The starting design was a helical minibinder of 75 residues, modelled against an acetyltransferase from Actinomycetes. All the structures and outcomes here came from prediction, and real binding may differ.

The target: MTTSTIAFQQFTTAKDVAPELRQTLADCWVEVTNAGGAAGFPFPPVDAATVLSALDRIINQLCPDTCRLLTARVDGELAGWLNIRRDPFELIAHWGTLHHVQTRTSVRGQGVGRALMEEARRIARDEIGLEQLHLAARGGVGLEGFYRRLGWQEIGRWPGALRFAAGDDCDEILMMLAPL

The starting design: MLEEIKERIKEYFQDWSPSSIERMKEAGETALELREEGLTDVQVFLALAAKHPRVPLDANAQVLRIVKEVQEEES

The predicted pose of the binder on its target:
Amino acid sequence: MTTSTIAFQQFTTAKDVAPELRQTLADCWVEVTNAGGAAGFPFPPVDAATVLSALDRIINQLCPDTCRLLTARVDGELAGWLNIRRDPFELIAHWGTLHHVQTRTSVRGQGVGRALMEEARRIARDEIGLEQLHLAARGGVGLEGFYRRLGWQEIGRWPGALRFAAGDDCDEILMMLAPL
Amino acid sequence: MLEEIKERIKEYFQDWSPSSIERMKEAGETALELREEGLTDVQVFLALAAKHPRVPLDANAQVLRIVKEVQEEES
């Protein structure tokens, strides 16, 4: 069996995100969003300035205990990334959330999405000490099945929660992975 | 004080939908009122969860943190 090597890297403080990496993350987000991906911007097309503004807020919030970026590279090229978050408030500190899960269209079918999700699980369990992960998925775009095959389960659903246009509503699905 | 709280909520959550941001601003107003009545952090958090159920729990926790920070700066 021959597989591409997927290299992971975490970023846990703003100064570790070099300008080149910042631009590469933003380019990925623009590409994924404008190709129809559900990575956080509801109304494609997005421009680079909008994406960079949102990305800079995430970068400025990086902290080992509460906010981490996870990147995956294939053959030295960025293939996908996501954001791991947890809140330290005592009643909810045992779980975290994944945001902006994305893989580049050029690497579709190479297992990058699965590998990213599995590495995020390992980080959450082994490094942050979390017991659960949550995410919100748009219904009807195939993402629910992807997460379910990775062991995530639907724990709630908001029917018709997101309106993109008249006659274009979709569900928001709350999914959980536990135990980690 | 309230206007500074709302501005910081907007800034912190700027990548969220406008309607979500407005709900979080409402949660911030609730949190400020309850803290001024002397409720503890746990009491305020649980009240936010009950009164603002469309705001995620971790977002309400962050809203509470913002309110506390502004109050400490302005006291």
């Amino acid at each position: 069996m021959t597989t591409s090597t997927i290299a992971f890297q975490q970023f846990t403080t703003a100064k570790d995100v070099a300008p080149e990496l910042r631009q590469t993350l933003a380019d990925c987000w623009v590409e994924v969003t404008n190709a129809g991906g559900a990575a956080g911007f509801p109304f494609p097309p997005v421009d680079a300035a909008t994406v960079l503004s949102a990305l800079d807020r995430i970068i400025n919030q990086l902290c080992p205990d509460t906010c981490r970026l996870l990147t995956a590279r294939v053959d030295g090229e960025l293939a996908g990334w996501l954001n791991i978050r947890r809140d330290p408030f005592e009643l909810i500190a045992h779980w975290g959330t994944l945001h902006h899960v994305q893989t580049r269209t050029s690497v579709r079918g190479q297992g990058v999405g699965r590998a990213l999700m599995e590495e995020a699980r390992r980080i959450a369990r082994d490094e942050i000490g979390l017991e659960q992960l949550h995410l919100a998925a748009r219904g009807g775009v195939g993402l629910e099945g992807f997460y379910r095959r990775l062991g995530w389960q639907e724990i709630g659903r908001w029917p018709g929660a997101l309106r993109f246009a008249a006659g274009d509503d979709c569900d928001e699905i709350l999914m959980m992975l536990a135990p980690l | 004080m309230l206007e500074e709280i709302k501005e910081r909520i907007k800034e912190y959550f700027q990548d969220w939908s406008p309607s979500s941001i407005e709900r979080m601003k409402e949660a911030g107003e609730t949190a400020l009122e309850l803290r001024e009545e002397g409720l503890t952090d746990v009491q305020v958090f649980l009240a936010l969860a009950a009164k603002h159920p469309r705001v995620p729990l971790d977002a309400n926790a962050q809203v509470l943190r913002i309110v506390k920070e502004v109050q400490e700066e302005e006291s």

The binder's third and fourth helices lay against a largely hydrophobic patch, formed by the target's loop residues Phe89, Leu91 and Ile92 and its strand residue Trp95. At the edge of this patch, binder Arg65 made a salt bridge with target Asp87. Elsewhere, the binder's first helix and the loop after it met a target helix bearing Arg57 and Gln61, while binder Arg54 rested on target Trp158. This was the first working design, the best so far against which a candidate was compared.

The first candidate, L57N, came out far behind in the prediction. In the binder's fourth helix, Leu57 had packed against the target's Ile92 and Trp95, and with asparagine there, no reliable bound arrangement emerged. The two side chains are similar in size, so the likely problem was putting a polar amide against a greasy surface.

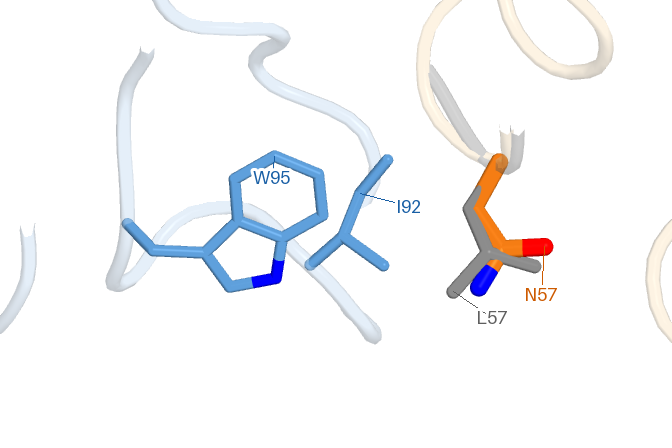
L57N laid onto the earlier design's pose beside target Ile92 and Trp95, with the old side chain in gray, the new one in orange and target residues in blue. These views use one predicted model apiece and draw its polar contacts as dashes; a bond that most other predictions lack is treated as absent in the text.

Making E11Y and F45I together was predicted to be very damaging. Binder Glu11 had a backbone hydrogen bond with target Arg57, and Phe45, in the third helix, had lain across the target's Phe89, Leu91 and Ile92. The candidate could not be placed with confidence. Losing a broad aromatic ring is a plausible cause, but so is trading an acid for tyrosine near an arginine, and the pair left that question open.

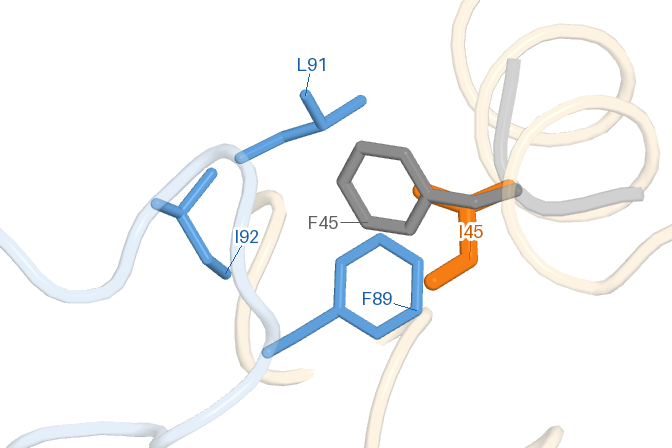
F45I superimposed on the earlier pose, with target Phe89, Leu91 and Ile92.

With Q62L, the binder was predicted to bind much more weakly. Gln62, in the fourth helix, had only grazed target Asp87, yet the leucine version had no dependable binding position. So slight a contact hardly explains the result, although a hydrocarbon may be a poor neighbor for a charged carboxylate.

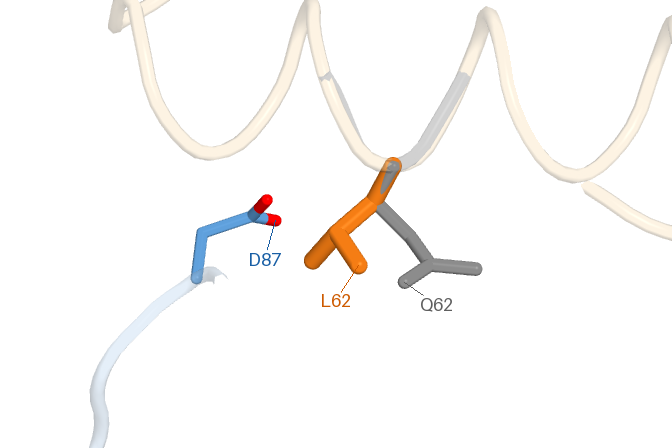
Q62L overlaid on the earlier pose, next to target Asp87.

D58A fell far behind in the prediction. The fourth helix's Asp58 had packed against target Trp95, and after it was cut back to alanine the docking became uncertain. A lone methyl group offers less surface and cannot hydrogen bond, and either loss could have mattered.

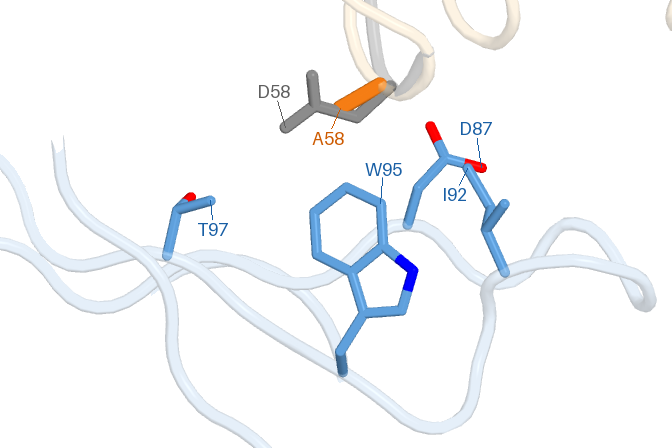
D58A laid onto the earlier pose, among target Asp87, Ile92, Trp95 and Thr97.

The combination of D58M and L64V was also predicted to be severely damaging. It replaced the aspartate on target Trp95 with a long, nonpolar side chain and shortened Leu64, a fourth-helix residue that just brushed target Phe89. No convincing complex resulted, and neither replacement could be blamed individually.

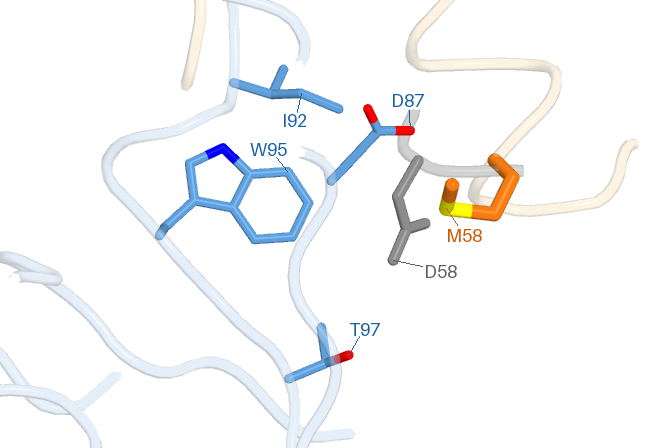
D58M with target Asp87, Ile92, Trp95 and Thr97.

For A61G, the prediction was much weaker binding. Binder Ala61 had set its methyl group against target Phe89, and the glycine version found no settled placement. Glycine removes that group and also makes a helix more flexible, so it may have cost both a contact and some stability in the fourth helix.

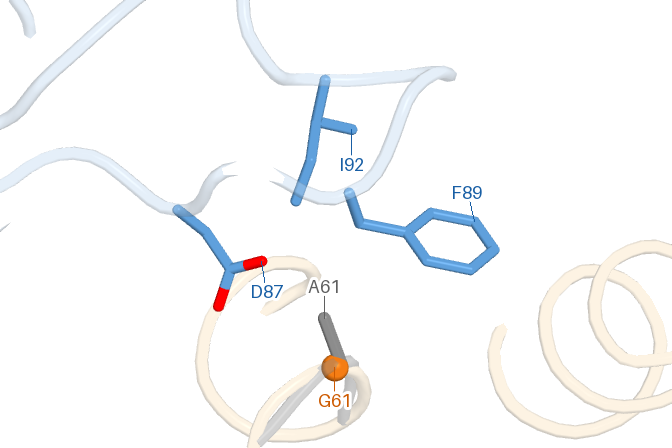
A61G superimposed on the earlier pose, near target Asp87, Phe89 and Ile92.

R54W came out behind the working design in the prediction. From a binder loop, Arg54 had packed on target Trp158, whereas the tryptophan made no consistent contact with the target. Meanwhile target Arg57 lost its backbone hydrogen bond with binder Glu11 and gained a salt bridge with binder Asp15. Two aromatic rings might seem natural partners, but the bulky, rigid indole apparently could not settle here.

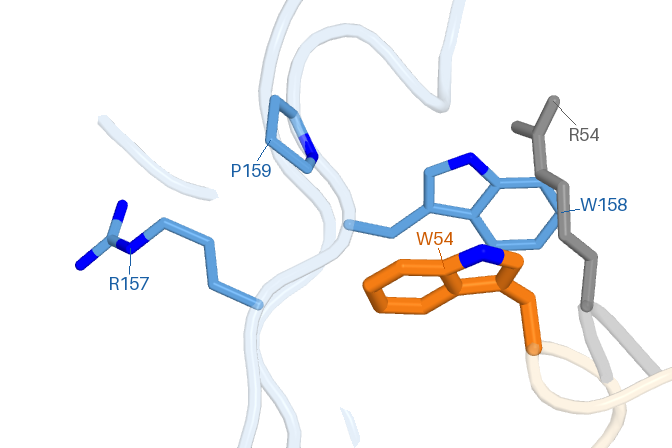
R54W with the old binder laid onto the new pose, beside target Arg157, Trp158 and Pro159.

The replacement D58I was predicted to do heavy damage. With isoleucine in place of the aspartate that had rested on target Trp95, the binder again lacked a trustworthy docked position. Small and large nonpolar side chains had now both fared badly alone, suggesting that this position needed something particular to aspartate, perhaps its polarity or its compact shape.

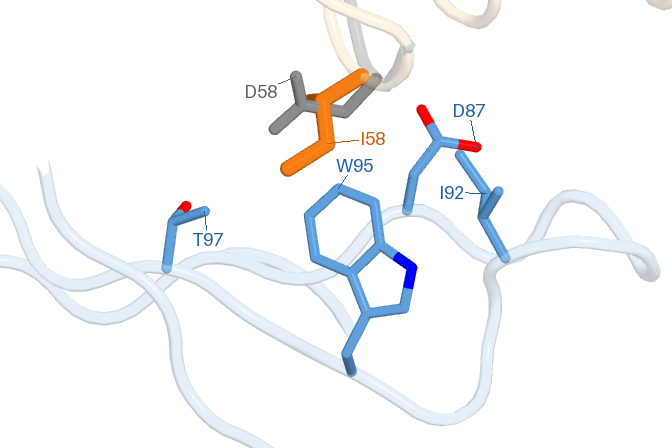
D58I overlaid on the earlier pose, with target Asp87, Ile92, Trp95 and Thr97.

V42I landed far behind in the prediction. Val42, in the binder's third helix, had only skimmed the target's Phe89, Glu90 and Leu91, yet one extra carbon left the model unsure where the binder belonged. The contacts offered no clear explanation.

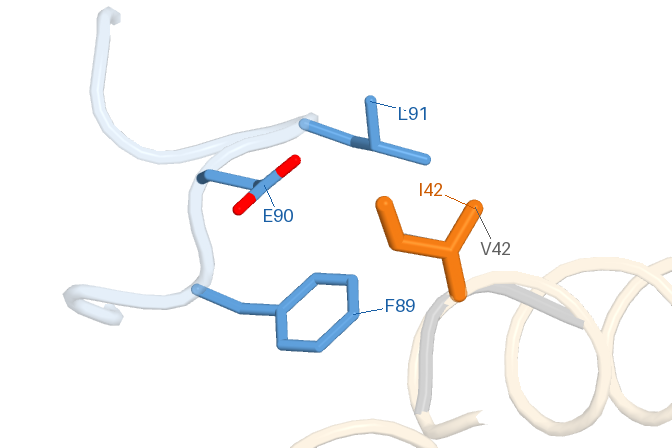
V42I laid onto the earlier pose, facing target Phe89, Glu90 and Leu91.

L46I was predicted to be tolerated, with about the same outcome as the working design. This third-helix position packed on target Leu91 both before and after, although the backbone hydrogen bond between binder Glu11 and target Arg57 disappeared. Either hydrophobic isomer seemed able to cover the target's leucine. With no gain, the replacement was not kept.

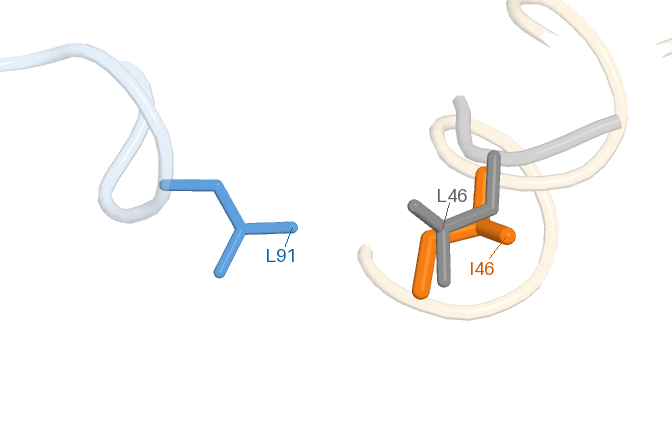
L46I beside target Leu91.

The candidate carrying F45E was predicted to bind far more weakly. A carboxylate took the place of the ring that had covered the target's Phe89, Leu91 and Ile92, and no credible bound position remained. Burying a charge among nonpolar side chains means stripping away its water with little in return, which probably accounts for the loss.

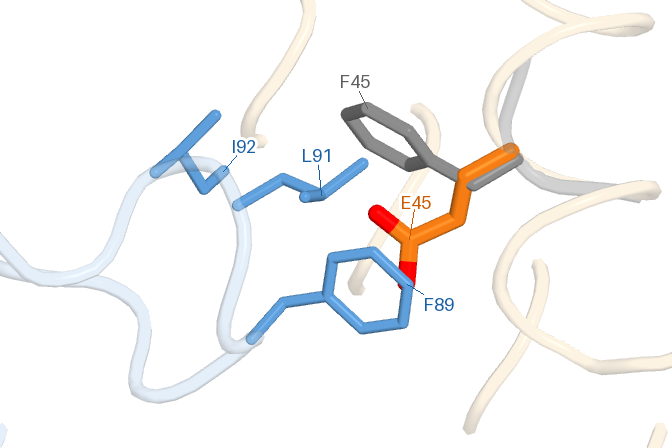
F45E superimposed on the earlier pose, against target Phe89, Leu91 and Ile92.

R54P finished far behind in the prediction. The proline still packed on target Trp158, as the arginine had, so the contacts did not explain the drop. Proline restricts the backbone and lacks an amide hydrogen, which may have strained the binder's loop.

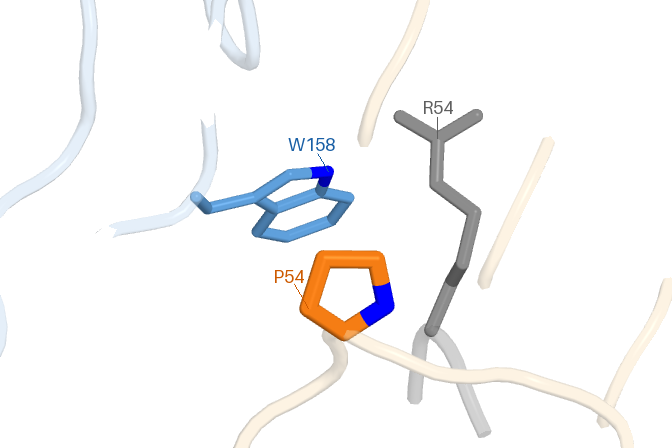
R54P next to target Trp158.

Q62R left the prediction essentially unchanged. Like the glutamine, the arginine made only glancing contact with target Asp87, despite their opposite charges. Elsewhere, binder Tyr12 and Asp15 gained hydrogen bonds to target Arg85 and His100 respectively, and binder Arg65 packed on target Pro88, all without a net benefit. Set beside Q62L, this suggested a preference for a polar residue here. The working design kept its glutamine.

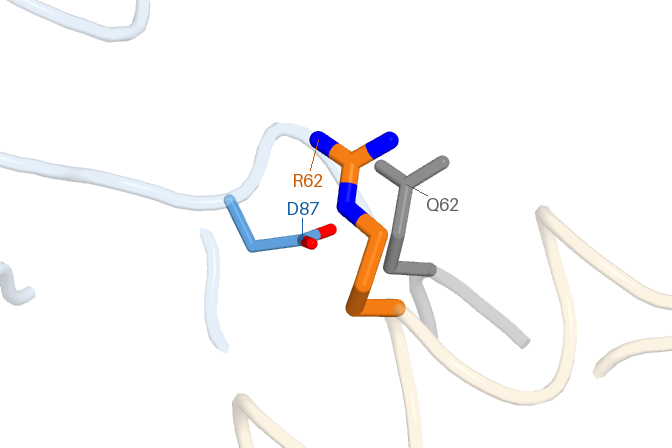
Q62R near target Asp87.

Y12Q came out ahead in the prediction. In the binder's first helix, Tyr12 had simply packed on target Gln61, whereas the glutamine hydrogen bonded to it and packed on target Arg57. A slender, flexible amide plausibly suited these polar neighbors better than a ring.

The surrounding contacts shifted too. Binder Gln14 moved from target Arg57 to Ser53 and Ala54, and binder Asp15 formed a backbone-to-backbone hydrogen bond with target Phe41. Binder Glu11 lost its backbone hydrogen bond with target Arg57, and binder Ala61 its packing on target Phe89. The gain may therefore have reflected a broader resettling. Y12Q was carried into the working design.

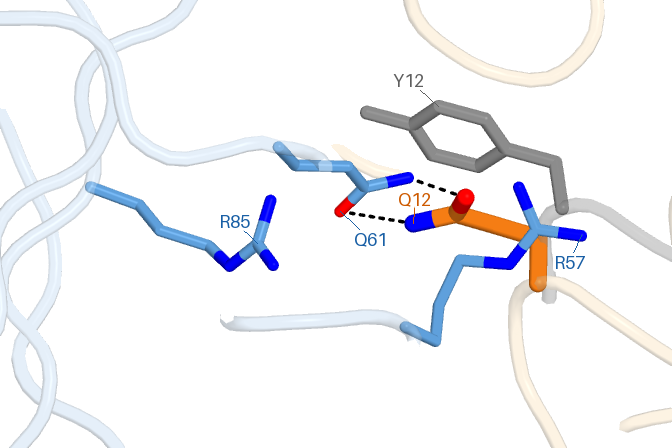
Y12Q with target Arg57, Gln61 and Arg85.

Added to that design, E11D and R54L were together predicted to be advantageous. Binder Glu11 had by then been forming a salt bridge with target Arg57, and the shorter aspartate had a backbone hydrogen bond with it instead. Leu54 preserved the packing on target Trp158, plausibly because a medium-sized hydrocarbon fits an indole face without proline's backbone constraints. Binder Arg23 also came to rest on that tryptophan, while binder Asp41 lost contact with target Phe89. Both replacements were kept, though their contributions could not be separated.

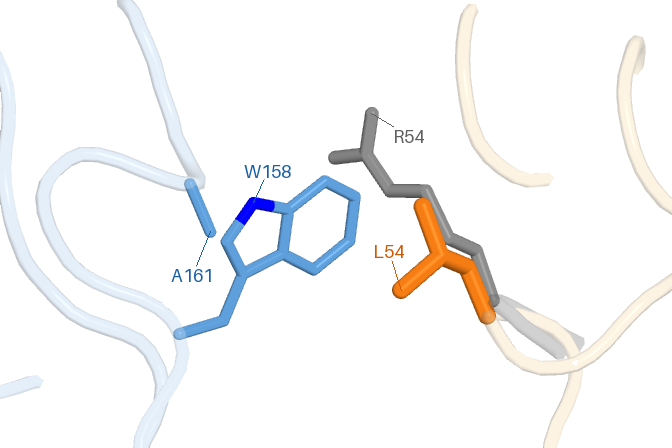
R54L beside target Trp158 and Ala161.

Tried on this updated working design, V42I was predicted to be tolerated, with no real gain or loss. The isoleucine packed on target Glu90, where valine had only skimmed that residue and its neighbors. The same replacement had been very damaging in the starting design's prediction, so its effect seemed to depend on the rest of the binder. Valine stayed.

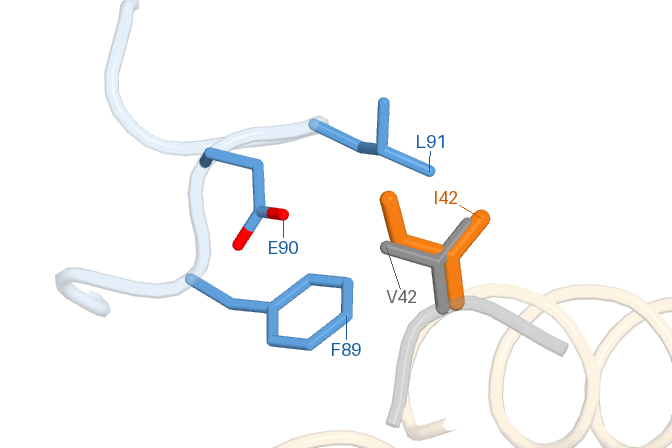
V42I with target Phe89, Glu90 and Leu91.

L64R came out about level in the prediction. The arginine packed on target Phe89, which the leucine had hardly reached. Arginine's long side chain can lie along an aromatic ring, but the added contact brought no evident advantage, and the replacement was not adopted.

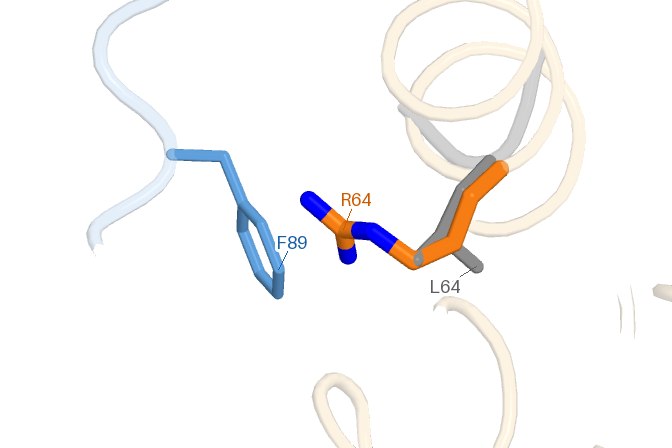
L64R next to target Phe89.

With Q14M, the binder was predicted to bind more tightly. Gln14, in the loop after the first helix, had packed on the target's Ser53 and Ala54 and hydrogen bonded to the serine. Methionine kept the packing and gave up the hydrogen bond. Exposed hydrogen bonds compete with water and often contribute little, so a flexible nonpolar side chain may have been the better cover for these small residues. Q14M joined the working design.

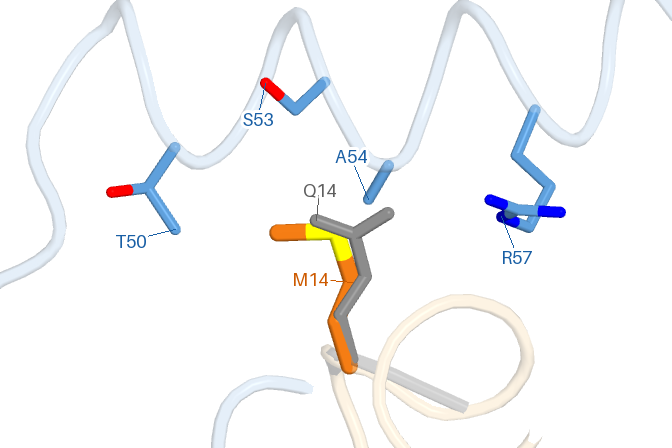
Q14M among target Thr50, Ser53, Ala54 and Arg57.

That made the best design the one carrying E11D, Y12Q, Q14M and R54L. It came out far ahead of the start in the prediction, with a confidently modelled interface.

The final design: MLEEIKERIKDQFMDWSPSSIERMKEAGETALELREEGLTDVQVFLALAAKHPLVPLDANAQVLRIVKEVQEEES

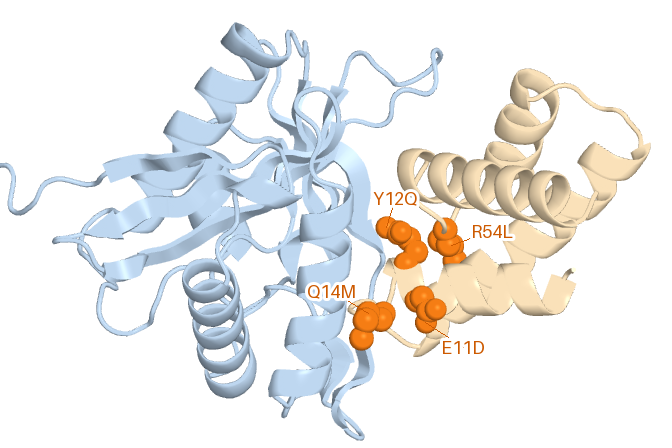
The whole final complex, with the target in pale blue, the binder in pale orange and the side chains that differ from the start as orange spheres.

Against this target, the predictions favored nonpolar cover for the patch made by Phe89, Leu91, Ile92 and Trp95. On the binder, that meant phenylalanine at 45, leucine or isoleucine at 46, leucine at 57 and alanine at 61. Beside them, binder Asp58 packed on Trp95 and, in the final model, hydrogen bonded to target Thr97, while binder Arg65 paired with target Asp87. The predictions disfavored a charge at binder position 45, a polar amide at 57, glycine at 61 and the nonpolar residues tried at 58 and 62, though all these were tested only on the starting design.

Along the target helix bearing Ser53, Ala54, Arg57 and Gln61, the predictions favored a polar glutamine at binder position 12 and a nonpolar methionine at 14. Nearby, binder Asp15 and Pro18 met the target's Phe41 and Phe43. At target Trp158, they favored arginine or leucine at binder position 54 over tryptophan or proline, with leucine tested only alongside Asp11. Extra packing from the marginal positions 42 and 64 brought no predicted gain.